Binding a Nostoc prepilin-type protein with a nanobody

The target is the prepilin-type N-terminal cleavage/methylation domain-containing protein from Nostoc.

Target sequence: MSCKAFQALGTSTASSFNQAQQSYYLNHERFSTSLSELQTNIEPKMGKYNFFVKTINSPKKHEITYFYAVSSLSGLKSYVSAVAVIPDVNSKNNDILTITITCETNSPSQNKPTDPQIKNTDLSCGKEQFEIKH

Starting nanobody, numbered sequentially along the chain: QLQLVESGGGLVQAGGSLRLSCTASGRTRVMGWFRQGPGKEREFVARIMVTFGSTYYADSVKGRFTISRDNAKNTLYLQMNSLKSEDTAVYYCAAQGRYGTLLSDTVDSWGKGTRVTVSS

Here is the predicted structure of the unmutated complex.
């Protein structure tokens, strides 16, 4: 299986995580803290990646969940995604939205990527990463 | 159980200023102030989203009152300037655990109230 094929699994898994967390939040008013709770087919280790979740559900901080696809192979790029709660700027009723970002490391890496940053209503990738558009 | 403790009420001359405080004992997503004047129903004054700081004001106080929050102290403030006699009321701190507008029937916890009297 080529590097592109392995990396495609990393990106598609991050996309599936993001969608599952958005749905989960709609139903529970919090993000899931684990892959198993999301009822996805995402295994912690799959296709040359180790998958991890980190979730912050405290309203005193941004409510945000992270997904990491960390390469177990030296020639592969790694991924981090986030789903965050933001205010709906067009609402006078204190409504919220969820937004996502998926980030790829600029170079192959076996290290956990730095977290996406949230500022106001925007998510941005960390240093030495770029956003994957879907 | 969420507890809210208000302070800062008192007697003030028209045109004067007061600052109300409310300390919360738990997690909230929206907080705000309501008031009830003599013989009147309780009415919305202002609200703030805890994390995001977005604010909304009743038209009658817009430009004169400022709602703010110190998240480190779990403290909500209402700075009241250019006070008028019609601002005389018992002011109640309110909080709710869900997003959305702050309504009397969505509030999870009320403070006991602090009295503001504006004399002419």

All structures and changes in binding described here are computational predictions, not experimental observations.

The first trial makes the binder substitution M49R, and predicted affinity decreases sharply. M49 rests against target P87 and N94, whereas the arginine variant has no reliable bound structure. A longer, charged side chain probably fits poorly where methionine meets the nonpolar proline ring. The starting design remains the incumbent, the best design so far.

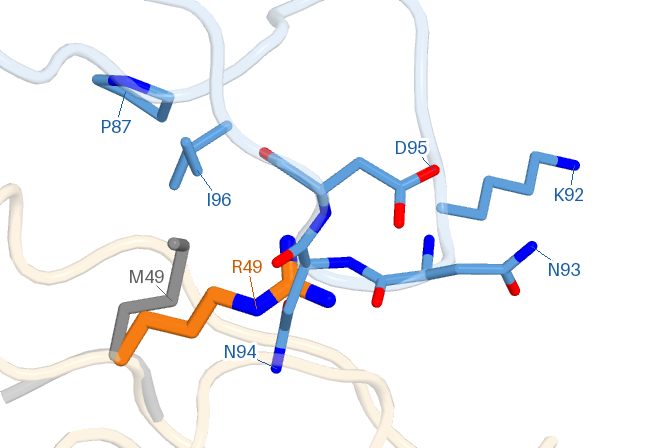
M49R overlaid on the incumbent's pose near target P87, N94 and I96, with the old side chain gray, the new one orange and target residues blue. In every panel, a dashed line is a polar contact in that particular model; a bond that most other predictions lack is treated as absent in the text.

The second trial, Y99D/T101S, is predicted to destabilize the complex severely. Binder Y99 hydrogen-bonds to target E63 and lies against V85 and I96, while binder T101 bonds backbone to backbone with target N93. The variant cannot be placed with confidence. Serine could keep a backbone bond, so suspicion falls on aspartate, which removes the ring and brings negative charge toward E63, but the pair does not isolate it.

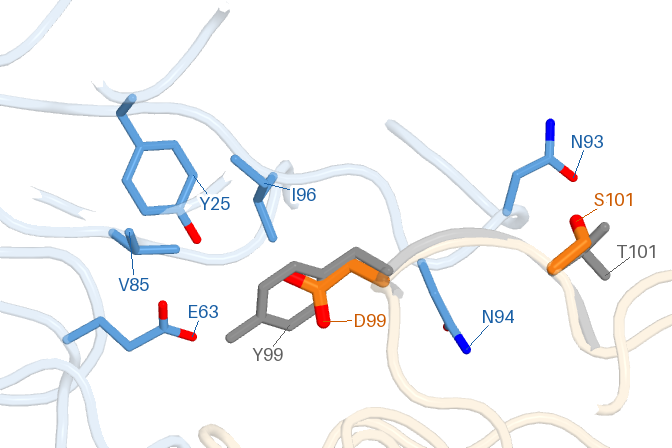
Y99D/T101S overlaid on the incumbent's pose, with target E63, V85, N93 and I96.

Y99K, the third trial, is far inferior by the score. Lysine might be expected to pair with target E63, yet no dependable pose emerges. Complementary charge apparently cannot replace a tyrosine that offers both a hydroxyl to E63 and a broad ring to V85 and I96.

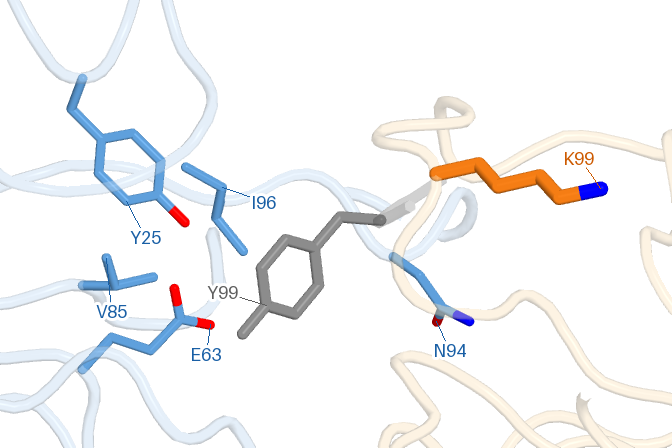
Y99K overlaid on the incumbent's pose, with target E63, V85 and I96.

With G100T in the fourth trial, predicted affinity decreases steeply. Binder G100 hydrogen-bonds through its backbone to target N94, including to that residue's main chain, and the variant has no convincing bound arrangement. Such a close approach may leave no room for a side chain, or may require backbone angles that only glycine adopts easily.

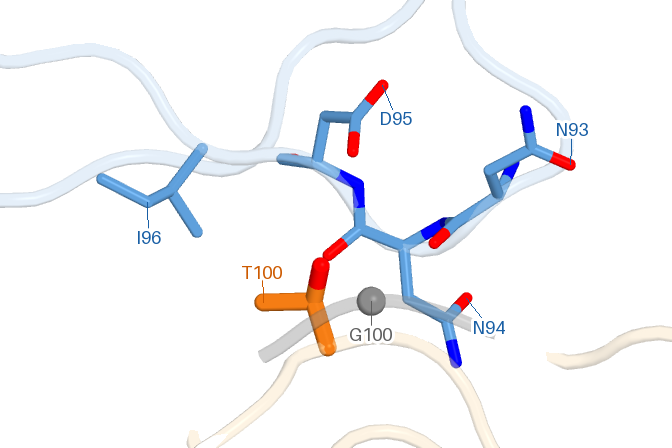
G100T overlaid on the incumbent's pose, beside target N93 to I96.

The fifth trial combines S54L/L103D and is superior by the score. Binder S54 only grazes target P87, whereas leucine settles against it, plausibly burying more nonpolar surface. Binder position 103 makes no lasting target contact as either residue. The contacts point to leucine, although the two effects are not separated. Both substitutions pass into the new incumbent.

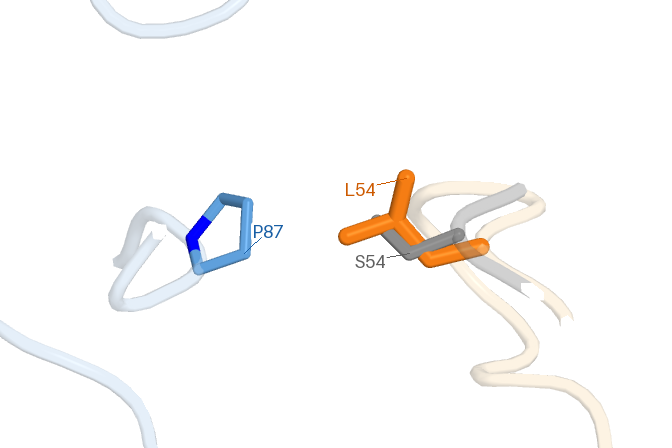
S54L with target P87.

In the sixth trial, V30N/R98K is predicted to destabilize the complex. Binder V30 scarcely reaches target N94, and asparagine gains a hydrogen bond to it. Lysine at binder position 98 keeps arginine's contact with target E29 and adds a salt bridge. These gains do not explain the result, though polar groups must shed water to pair, and new bonds may not repay that cost. Neither substitution is kept.

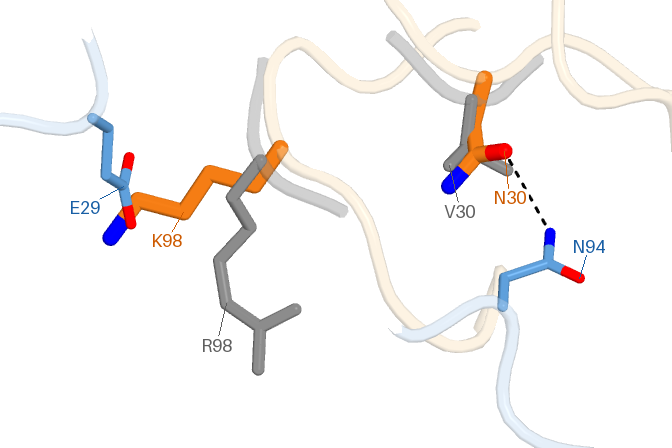
V30N/R98K with target N94 and E29.

The seventh trial is T28S, and predicted affinity increases. Threonine and serine both merely brush target P59, and elsewhere binder N74 loses its contact with target K60. The contacts offer no clear reason why removing a methyl group helps. S28 joins the incumbent.

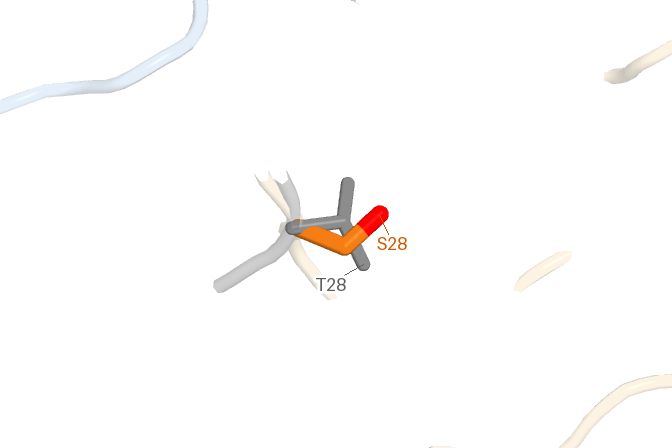
T28S, with no target residue near enough to be drawn.

T51S/L54S, the eighth trial, is far inferior by the score. Binder T51 hydrogen-bonds to the backbone of target P59, but serine only skims K61 despite retaining a hydroxyl. Returning binder position 54 to serine gives up its packing on target P87. Binder R29 and F52 also lose contact with target P59 and H62, respectively. The smaller side chains seem to loosen a whole patch, though the blame cannot be divided between them.

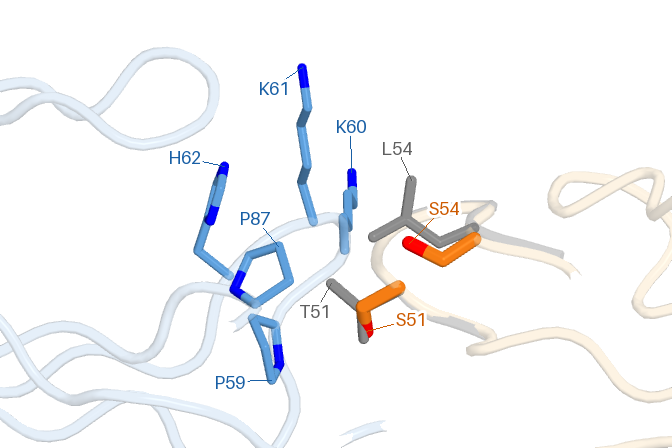
T51S/L54S with target P59, K61, H62 and P87.

The ninth trial, R47N, is predicted to stabilize the complex. Binder R47 hydrogen-bonds to the backbone of target K92, and both bonds to and leans on N94. Asparagine keeps only a hydrogen bond to N94. Binder V30 now packs against target N94, while binder R29 and T101 lose packing on target P59 and N93, respectively. The shorter, neutral side chain may let the target loop sit more comfortably, but the contacts alone do not establish this. N47 is carried forward.

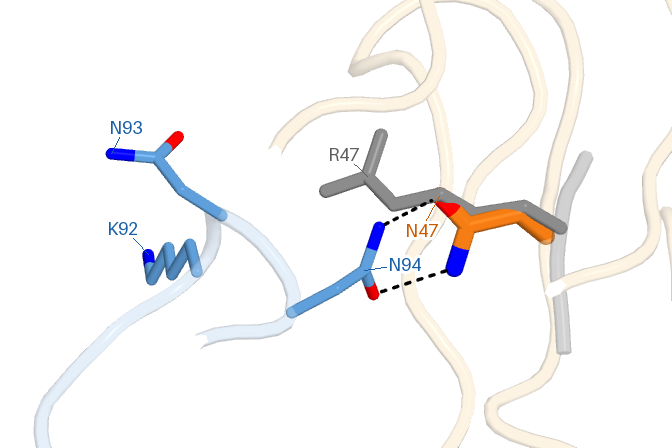
R47N with target K92, N93 and N94.

The tenth trial applies G100T to this updated incumbent, and predicted affinity again decreases greatly. Glycine still makes its backbone bonds to target N94, and threonine again leaves the pose uncertain. The intervening substitutions evidently do not relieve the constraint at this position.

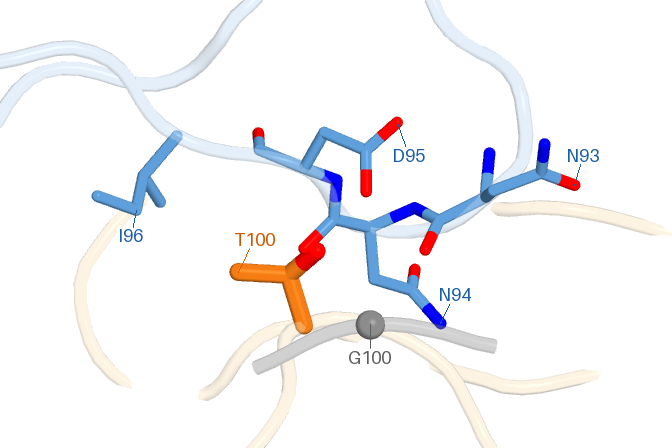
G100T overlaid on the updated incumbent's pose, beside target N93 to I96.

V30Q, in the eleventh trial, is inferior by the score. Glutamine trades valine's packing on target N94 for a hydrogen bond, and binder G100 loses one of its backbone bonds to the same residue. The new amide may compete for a partner that is already well satisfied. This echoes the sixth trial, but here position 30 changes alone.

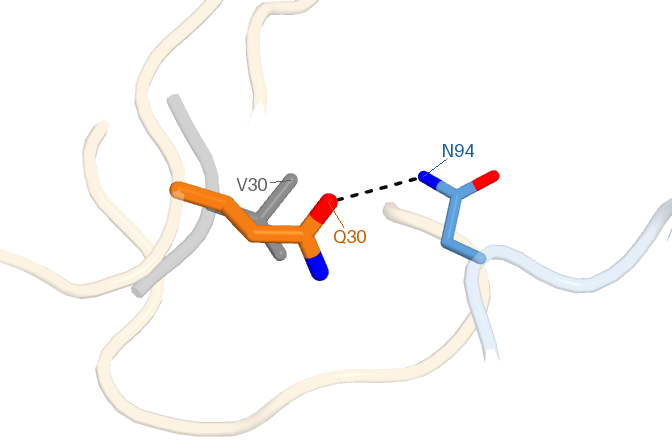
V30Q with target N94.

The twelfth trial introduces F52P, which is predicted to destabilize the complex drastically. The ring of binder F52 spans target H62, V85, I86 and P87, and the proline variant yields no trustworthy pose. Proline cannot cover the same surface, and its restricted backbone may also distort the binder loop.

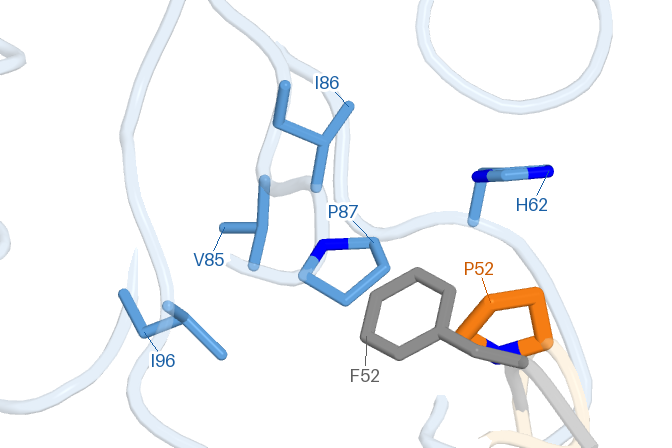
F52P overlaid on the incumbent's pose, with target H62, V85, I86 and P87.

In the thirteenth trial, G100E is far inferior by the score. Where glycine holds target N94 through backbone bonds, glutamate gives no well-defined complex. Since a branched, neutral residue and a flexible, charged one both fare badly, the likeliest common cause is the loss of glycine's small size or conformational freedom.

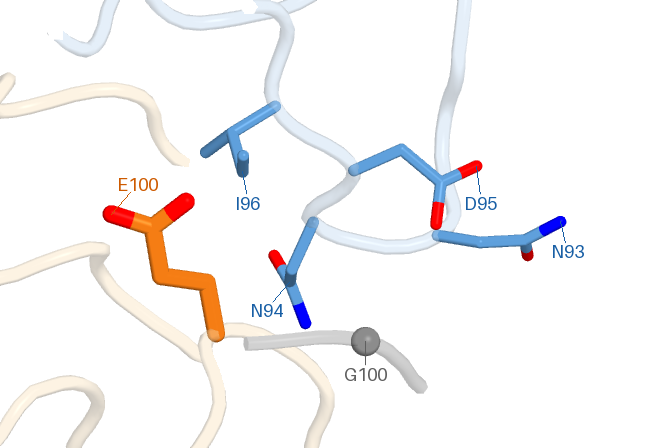
G100E overlaid on the incumbent's pose, beside target N93 to I96.

L102I, the fourteenth trial, leaves predicted affinity essentially unchanged. Both isomers make only glancing contact with target N94, so moving the branch point presumably alters little at the interface. The incumbent keeps L102.

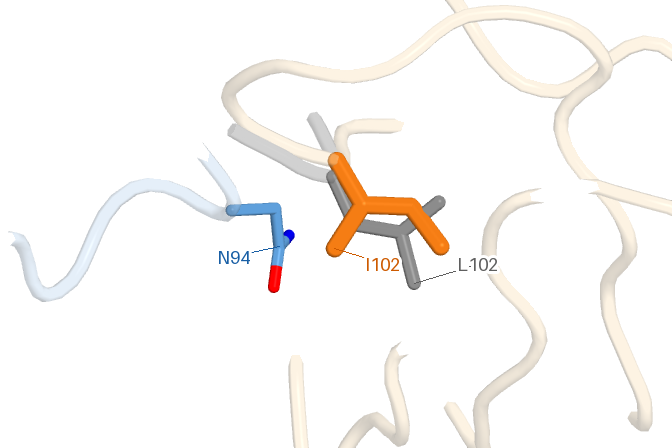
L102I with target N94.

With R29K in the fifteenth trial, predicted affinity decreases. Binder R29 hydrogen-bonds to target Y25 and the backbone of target E29, and forms a salt bridge with E63. Lysine preserves these and adds a salt bridge to target E29, to which binder Y99 also gains a backbone hydrogen bond. The contacts therefore do not account for the decline. Arginine's flat guanidinium group may simply serve several partners with better geometry. R29 stays.

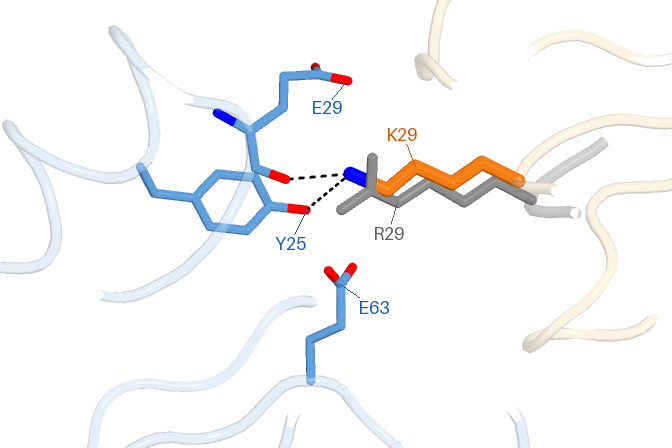
R29K with target Y25, E29 and E63.

The best design overall is the incumbent from the ninth trial, carrying T28S/R47N/S54L/L103D. It is far superior to the starting design by the score, and its interface is predicted with confidence.

Final sequence: QLQLVESGGGLVQAGGSLRLSCTASGRSRVMGWFRQGPGKEREFVANIMVTFGLTYYADSVKGRFTISRDNAKNTLYLQMNSLKSEDTAVYYCAAQGRYGTLDSDTVDSWGKGTRVTVSS

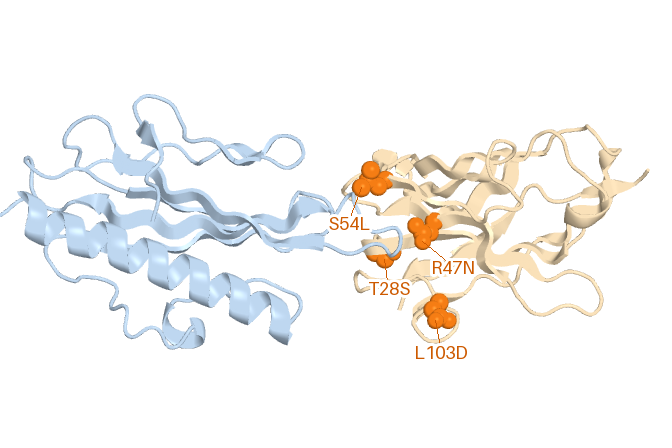
The whole final complex, with the target pale blue, the binder pale orange and side chains that differ from the start as orange spheres.

Against this target, the predictions favor a binder that covers the nonpolar patch of V85, I86, P87 and I96 with aromatic and aliphatic side chains. On the binder, that means methionine at 49, phenylalanine at 52, probably leucine at 54, and tyrosine at 99, which also hydrogen-bonds to target E63. Along the target loop at N93 and N94, they favor backbone pairing through binder G100 and T101, supported by valine at 30 and a compact amide at 47. Binder position 29 does better with arginine than lysine facing target Y25, E29 and E63, and binder T51 is probably worth keeping for its bond to the backbone of target P59. Binder S28 helps for reasons the contacts do not reveal, and D103 is never tested alone.

The predictions disfavor replacing glycine at binder position 100, putting charge in place of M49 or Y99, exchanging the F52 ring for proline, and pressing another amide against target N94 from position 30. An added hydrogen bond or salt bridge is no guarantee of higher predicted affinity, which here seems to depend more on nonpolar coverage and a close backbone fit.